Mutations at the interface of a nanobody designed against RsfS

The starting design was a 116-residue nanobody modelled against one face of the ribosomal silencing factor RsfS from Synergistales. All structures and binding effects described here came from computation, not measurement.

Target sequence: MRTSKSADFSKIVDILSDRHGGKIAVISLAGQSTIADHFVLVTAKSDIHMRTLKDYVTDYLEEQEISYSVEGENSRLWILIDAKDVVVNIFSRKGREFYRLESIWADAPIEYFGGEESEEGADI

Starting nanobody sequence: QVQLQESGGGLVQAGGSLRLSCVASGRTSGLPLMVWFRQAPGKERKFVAAIASGSAIYAESVKGRFTISRDNAKNTVHLQMNSLKPEDTAVYYCHSLSMETPESYWGKGTQVTVSS

Predicted starting complex, target first:
Amino acid sequence: MRTSKSADFSKIVDILSDRHGGKIAVISLAGQSTIADHFVLVTAKSDIHMRTLKDYVTDYLEEQEISYSVEGENSRLWILIDAKDVVVNIFSRKGREFYRLESIWADAPIEYFGGEESEEGADI
Amino acid sequence: QVQLQESGGGLVQAGGSLRLSCVASGRTSGLPLMVWFRQAPGKERKFVAAIASGSAIYAESVKGRFTISRDNAKNTVHLQMNSLKPEDTAVYYCHSLSMETPESYWGKGTQVTVSS
Repeated sequence: MRTSKSADFSKIVDILSDRHGGKIAVISLAGQSTIADHFVLVTAKSDIHMRTLKDYVTDYLEEQEISYSVEGENSRLWILIDAKDVVVNIFSRKGREFYRLESIWADAPIEYFGGEESEEGADI
Repeated sequence: QVQLQESGGGLVQAGGSLRLSCVASGRTSGLPLMVWFRQAPGKERKFVAAIASGSAIYAESVKGRFTISRDNAKNTVHLQMNSLKPEDTAVYYCHSLSMETPESYWGKGTQVTVSS
């Protein structure tokens, strides 16, 4: 039985999708008590969009009273939100292509939302 | 801009322990994810463990035996390896990604050999 008092990754995916995040992927990791169960990846269209996605995710976490930290808040490539059981990674297109975090966990199950080619119209 | 230096490898008997360290130098701010990989002879490099801010992630094969930790004051990541098995024999590499620039960094690796 899996219990969690932290973020629901499906709600985070919904938030990111509703705010036009692209290439949303969820990497499911083997659970341990202090270890993230899911890495969520999303691609933003612009610097402003990166911050918008970050703000919506952190607003959700605050509403749920979930502890989190943010790294790379001013980055134009990669913002990371560490919410314990879920880690959210917001990339620019350039960052998503360069870092390819999916490759780090080649053996882990990865689920894509909106398909790999399903990107919102972009004007970056 | 960033150099990664691993240490702590060596020869150890099965069931033993080793503690690996990876020291980052240079411009080390904005390195939110530090990763250990290993490469056994004749095999591809495989994920071992990663640490973000305070959340750790492990490959299934090492879960419960290895612990990754981070000392931001010293720009160091550790991999405590307990209950070592011969199949843990590999060159262990430290890997990091810069958030501020599209750059990634690899150490030169440290050899871990576990004898039966």

Residues were numbered sequentially along each chain, not by an antibody scheme. The nanobody's CDR1 lay over target Trp78 and Leu80, CDR2 hydrogen-bonded to Glu71 and Asp82 on the target's strands, and CDR3 spanned the target's Gly72–Leu77 loop and helical Phe98 and Tyr99. Framework Phe37 and Phe47 covered target Ile104. Each candidate was made from, and compared with, the best design so far, called the parent. All mutations were in the nanobody.

The first candidate, p.Glu100Tyr, replaced a CDR3 glutamate that only grazed target Leu77 and Tyr99. It was predicted to hold the target more firmly and became the parent. Tyr100 lay against target Gly72 and Ser75, although nanobody Pro102 lost its contact with target Leu77. A flat ring probably suited this loop, which includes the acidic Glu73, better than a carboxylate did.

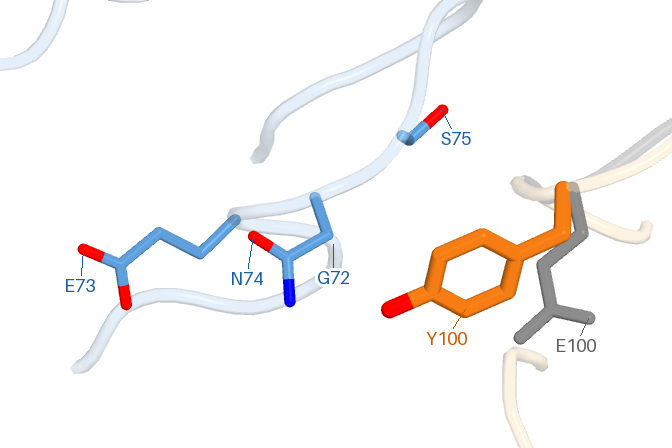
The p.Glu100Tyr site near target Gly72 to Ser75, with the old side chain gray, the new one orange and target residues blue. Each close-up shows one of several predicted models, with close polar atoms joined by dashes; a bond that most other predictions lack is treated as absent in the text.

In p.Leu33Asn/p.Tyr100Ile/p.Ser104Arg, the replaced leucine had touched target Trp78 and Leu101, the tyrosine Gly72 and Ser75, and the serine, faintly, Phe98. Predicted binding was far weaker, and the parent was kept. The candidate could not be placed reliably on the target, and no single mutation could be blamed.

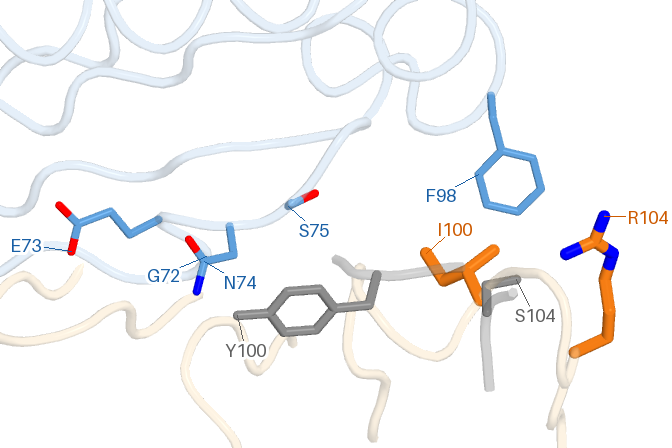
Mutations p.Tyr100Ile and p.Ser104Arg overlaid on the parent's pose, near target Gly72 to Ser75 and Phe98.

The mutation p.Ser55Asp removed a CDR2 hydroxyl that hydrogen-bonded to target Asp82 and the backbone of Lys84. This candidate was expected to associate less readily and was set aside. Asp55 instead met target Ile35 and Ala36, bonding to the latter's backbone, while nanobody Ser53 lost its bond to target Ser69. Repulsion from target Asp82 may have displaced the loop.

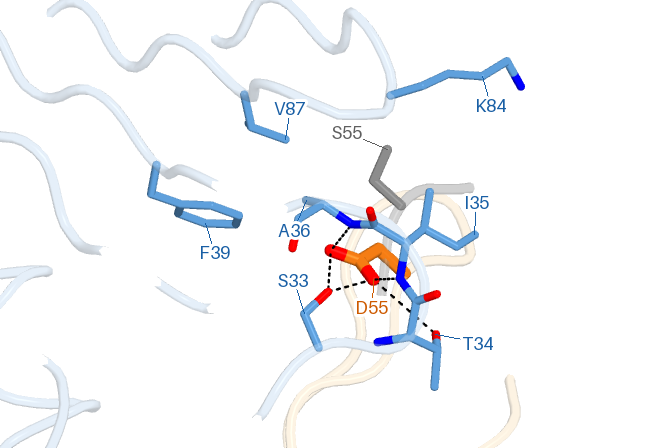
The p.Ser55Asp site with target Ile35, Ala36 and Lys84.

Next, p.Ser98Asn altered a CDR3 residue that bonded to target Tyr99 through its backbone. The change helped predicted binding and was carried forward. Asn98 kept that bond, and nanobody Pro32, Pro102 and Ser104 gained contacts with target Leu80, Leu77 and Phe98, respectively, although Ala52 lost its contact with Leu80. The side chain itself added no contact, so it may have acted by shaping CDR3.

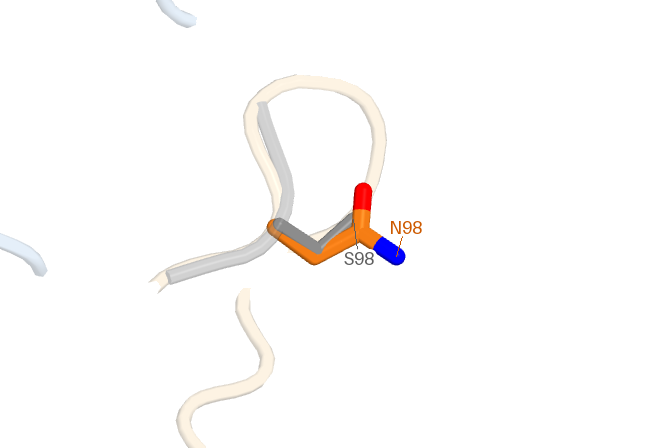
The p.Ser98Asn site, with no target residue close enough to be drawn.

With p.Met99Leu, which replaced a CDR3 side chain nestled against target Glu71, Gly72 and Trp78, the nanobody was predicted to hold the target much less firmly. The candidate was dropped. Leu99 kept those contacts and the backbone bond to target Ser75, and only the contact of nanobody Pro32 with target Leu80 disappeared. This hardly explained the size of the loss, but a branched side chain may have fitted the site poorly.

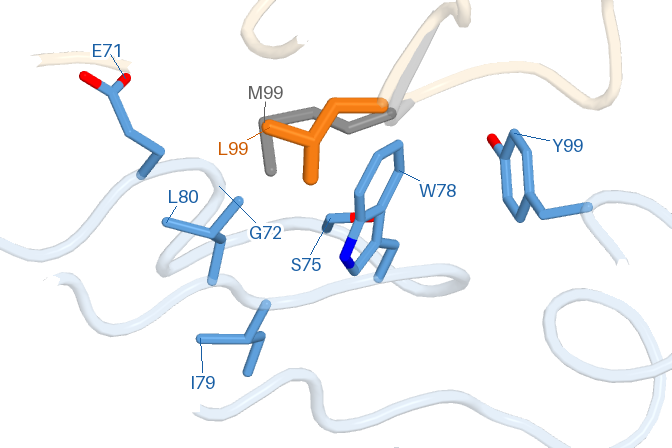
The p.Met99Leu site with target Glu71, Gly72, Ser75 and Trp78.

The candidate p.Leu33Gln/p.Ser53Thr/p.Tyr100Leu changed residues that had met target Trp78, Glu71 and Asp82, and Gly72 and Ser75, respectively. It appeared likely to bind far less tightly and was not kept. No dependable binding mode emerged. A polar residue in place of Leu33 may have been costly, but its effect was not isolated.

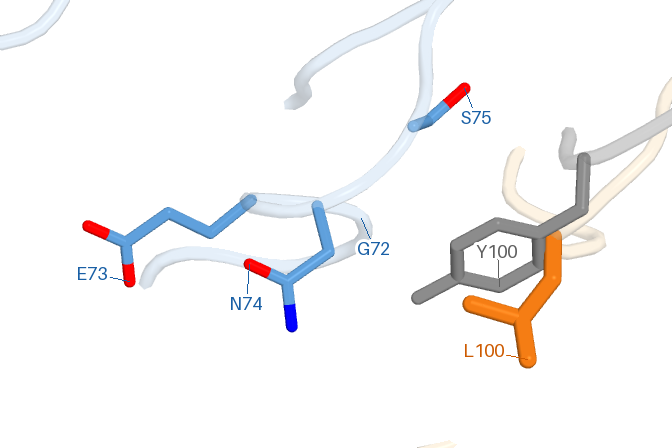
The p.Tyr100Leu site with target Gly72 to Ser75.

The mutation p.Leu31Ala shortened a CDR1 residue that only brushed target Glu71. The candidate was modelled to associate much less readily and was discarded. Ala31 had no persistent target contact, and nanobody Tyr58 lost both its backbone bond to target Ala30 and its contact with Gln32. Leu31 may therefore have supported the binding loops from within.

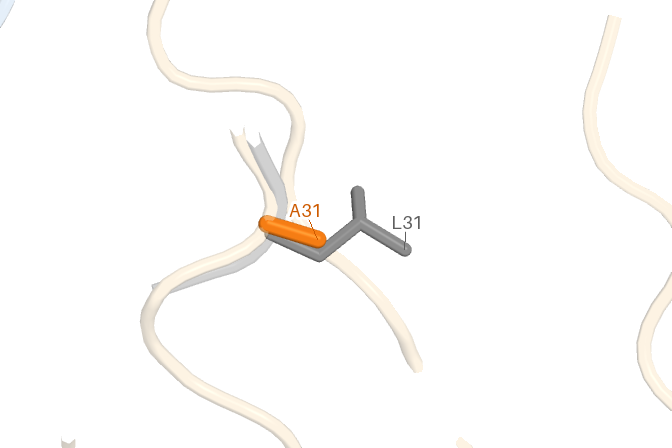
The p.Leu31Ala site, with no target residue within drawing range.

In p.Ala56Asn/p.Tyr100Phe/p.Pro102Thr, the alanine had shared a backbone hydrogen bond with target Thr34, the tyrosine had covered Gly72 and Ser75, and the proline had touched Leu77 and Phe98. The combination severely hurt predicted binding and was dropped. Phe100 preserved the ring's contacts, but Asn56 merely grazed target Asp37, Thr102 retained only Phe98, and nanobody Tyr58 lost its bond to target Ala30. The cost may have been spread over both loops.

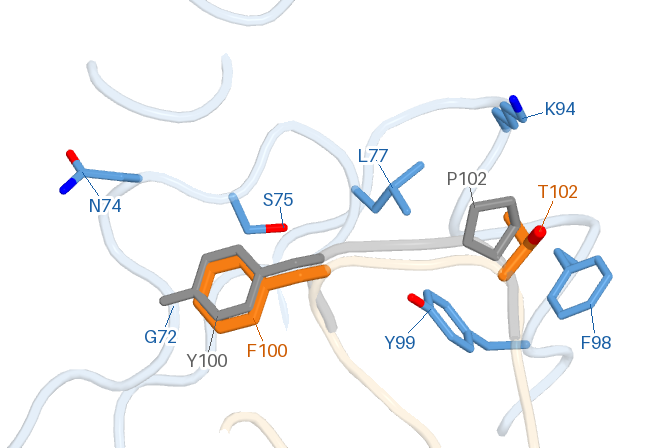
Mutations p.Tyr100Phe and p.Pro102Thr with target Gly72, Ser75, Leu77 and Phe98.

With p.Ile57Arg, at a CDR2 position resting on target Leu29, Phe39 and Trp105, the predicted hold on the target weakened, and the parent remained. Arg57 kept Leu29 and Trp105 and reached Ala108, but left Phe39. Nanobody Tyr58 and Lys63 also lost contacts with target Ala30. A charged group was probably a poor match for this hydrophobic patch.

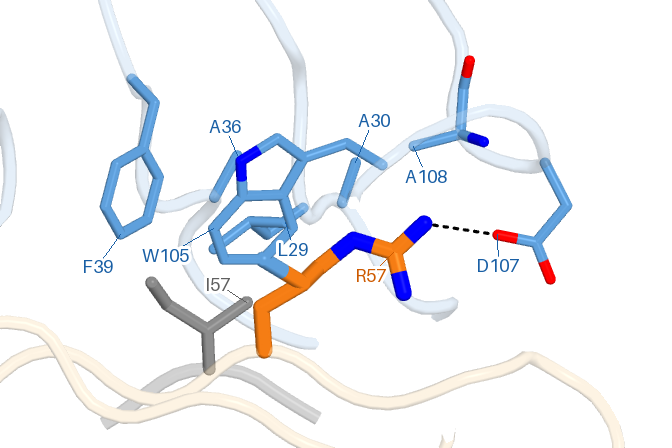
The p.Ile57Arg site with target Leu29, Phe39, Trp105 and Ala108.

Taken alone, p.Tyr100Met, which removed the ring lying against target Gly72 and Ser75, was expected to bind less tightly and was not adopted. Met100 touched only Ser75, and a new hydrogen bond from nanobody Tyr58 to target Gln32 did not compensate. A broad ring seemed to cover the glycine better than a flexible chain.

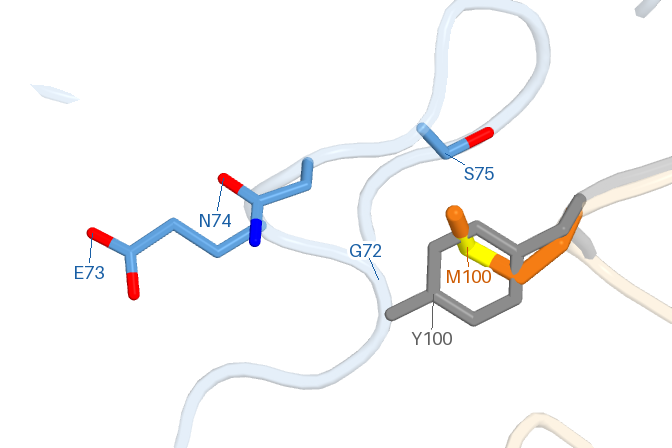
The p.Tyr100Met site with target Gly72 to Ser75.

The candidate p.Ser53Gly/p.Gly54Ala/p.Pro102Phe replaced a serine bonded to target Glu71, a glycine whose backbone bonded to Asp82, and the proline on Leu77 and Phe98. It was predicted to associate far less readily and was set aside. Its position on the target was uncertain. Loss of the serine hydroxyl and of the proline's rigidity were both plausible causes.

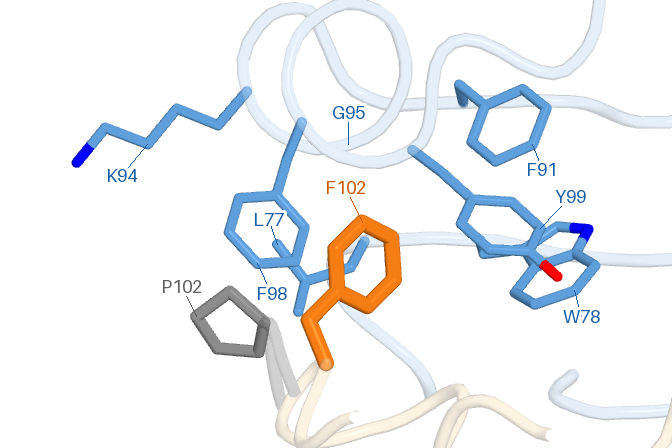
The p.Pro102Phe site with target Leu77, Phe98 and Tyr99.

The mutation p.Met99Phe returned to the methionine against target Glu71, Gly72 and Trp78. It greatly reduced predicted binding and was not kept. Phe99 retained these contacts and added target Leu80, but nanobody Pro32 lost target Trp78 and Leu80, and Ser53 no longer rested on target Asp82. The ring apparently crowded CDR1, consistent with a site too narrow for leucine as well.

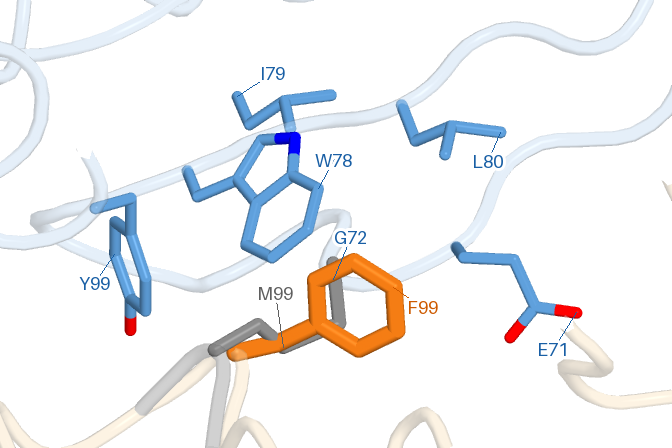
The p.Met99Phe site with target Glu71, Gly72, Trp78 and Leu80.

In p.Ser55Lys/p.Tyr100Met/p.Thr101Gly, the original residues had bonded to target Asp82 and Lys84, covered Gly72 and Ser75, and made a backbone bond to Tyr99, respectively. The modelled hold was much weaker, and the parent stayed. No trustworthy complex was obtained. Met100 had been unfavorable alone, and the other mutations probably added to its cost.

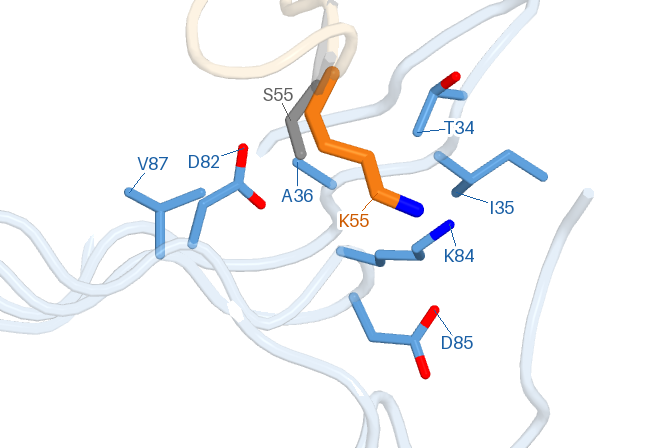
The p.Ser55Lys mutation overlaid on the parent's pose, near target Asp82, Lys84 and Asp85.

The mutation p.Tyr58Trp enlarged a CDR2 residue that lay on target Gly31 and Gln32 and shared a backbone bond with Ala30. The candidate was expected to bind about as tightly as the parent, which was retained. Trp58 kept the Gly31 and Gln32 contacts without the bond, while nanobody Leu33 gained target Phe39. This edge of the interface seemed to accept either ring.

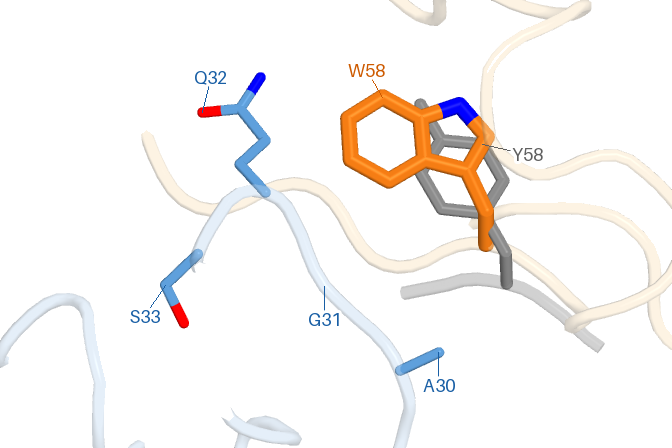
The p.Tyr58Trp site with target Ala30 to Ser33.

The candidate p.Ala52Asn, at a CDR2 position in marginal contact with target Asp82, was predicted to associate less readily and was dropped. Asn52 only skimmed target Phe39 and Asp82. Nanobody Ser53 lost its close fit against Asp82, Ser55 its bond to that residue, and Tyr58 its bond to target Ala30. The larger side chain probably pushed CDR2 out of position.

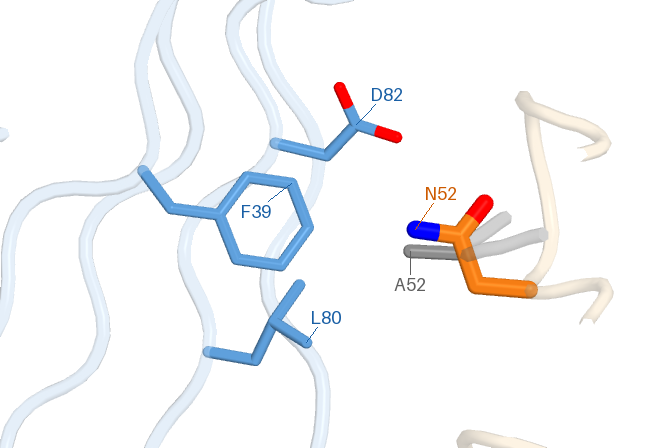
The p.Ala52Asn site with target Phe39, Leu80 and Asp82.

In p.Gly54Ser/p.Ile57Phe/p.Met99Gln, the glycine's backbone had bonded to target Asp82, the isoleucine had touched Leu29, Phe39 and Trp105, and the methionine had met Glu71, Gly72 and Trp78. The combination helped predicted binding and became the parent. Ser54 kept the backbone bond, and Phe57 exchanged target Trp105 for Asp37 and Val87. Gln99 preserved the methionine's contacts and added hydrogen bonds to the backbone of target Glu71, Gly72 and Trp78. Nanobody Ser55 engaged target Asp82 and Lys84 more fully, although CDR3 lost some contact with target Leu77 and Phe98. A slender, polar-tipped residue at 99 and a ring at 57 both plausibly contributed, but no mutation was tested alone.

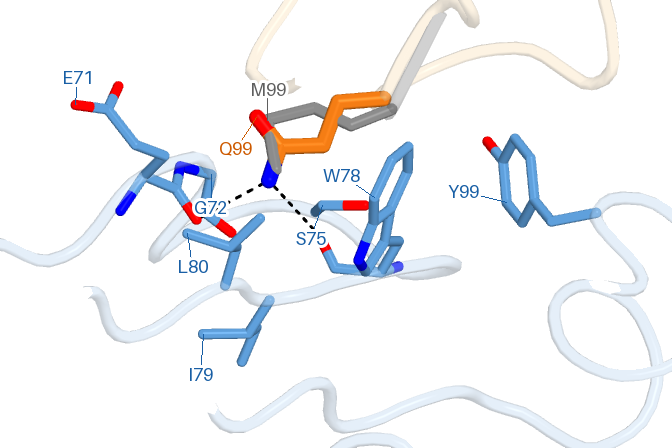
The p.Met99Gln site with target Glu71, Gly72, Ser75 and Trp78.

With p.Pro102Glu, which replaced the proline resting on target Phe98, the nanobody was predicted to hold the target far less firmly. The parent was kept. The candidate had no well-defined placement, perhaps because it both loosened CDR3 and put a charge beside an aromatic surface.

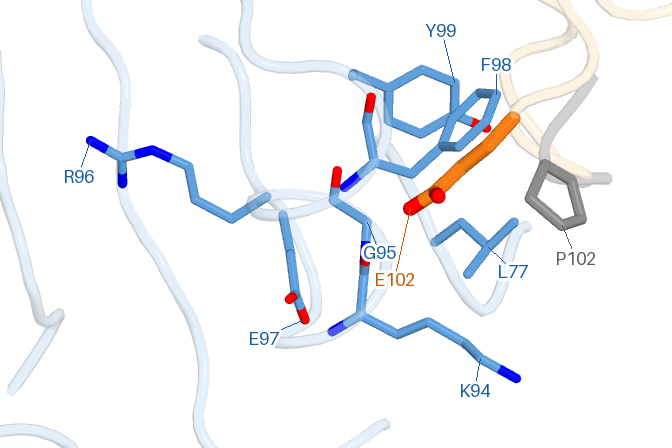
The p.Pro102Glu mutation overlaid on the parent's pose, near target Leu77, Glu97 and Phe98.

The mutation p.Ala56Thr changed a residue now only loosely touching target Ala30 to Gln32 and Asp37. Expected binding was about the same, and the parent was retained. Thr56 made the same faint contacts, suggesting that the added atoms found nothing to engage.

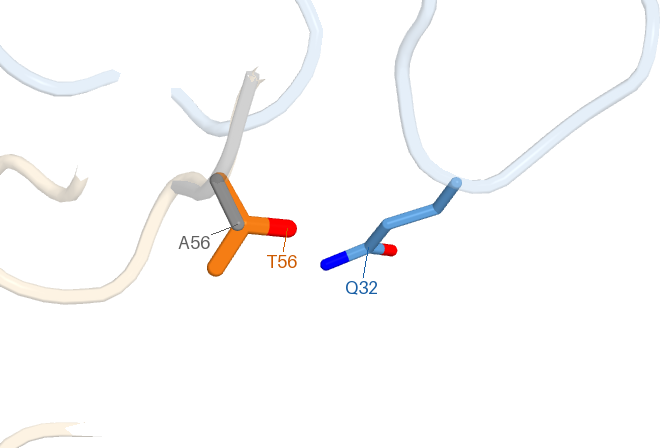
The p.Ala56Thr site with target Gln32.

The candidate p.Asn98Tyr replaced the asparagine whose backbone bonded to target Tyr99. It was predicted to associate much less readily and was discarded. Its binding mode could not be resolved. Since both serine and asparagine had been accommodated, the ring may have been too bulky for the CDR3 conformation.

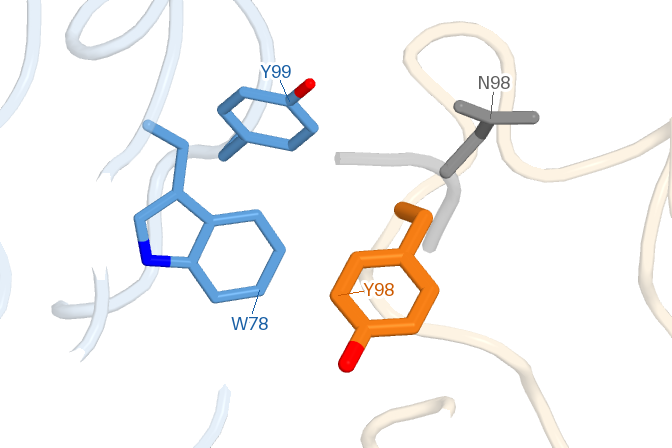
The p.Asn98Tyr mutation overlaid on the parent's pose, near target Trp78 and Tyr99.

The best design overall was p.Gly54Ser/p.Ile57Phe/p.Ser98Asn/p.Met99Gln/p.Glu100Tyr. It was predicted to bind far better than the starting design, with a confidently modelled interface.

Final nanobody sequence: QVQLQESGGGLVQAGGSLRLSCVASGRTSGLPLMVWFRQAPGKERKFVAAIASSSAFYAESVKGRFTISRDNAKNTVHLQMNSLKPEDTAVYYCHSLNQYTPESYWGKGTQVTVSS

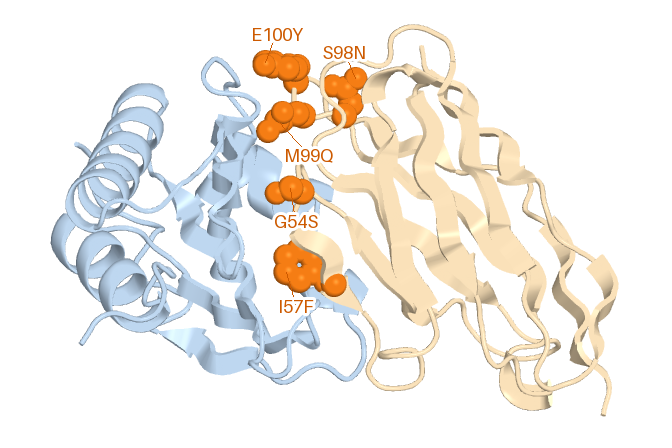
The final complex, with the target pale blue, the nanobody pale orange and side chains that differ from the start as orange spheres.

In CDR3, the predictions favored asparagine at 98, tyrosine at 100 against target Gly72 and Ser75, and proline at 102 on target Phe98. Position 99 appeared to need a slender, unbranched side chain, with glutamine able to bond to the target backbone. In CDR2, they favored small residues from 52 to 55, including serines at 53 and 55 for target Glu71 and Asp82, and a hydrophobic residue at 57 over target Leu29 and Phe39. Leu31 appeared necessary despite little direct contact. The best design also kept Pro32 and Leu33 on target Trp78, and Phe37 and Phe47 on target Ile104, while positions 56 and 58 tolerated conservative changes. The predictions argued against acidic residues at 55, 100 and 102, arginine at 57, leucine or phenylalanine at 99, and added bulk at 52 or a ring at 98.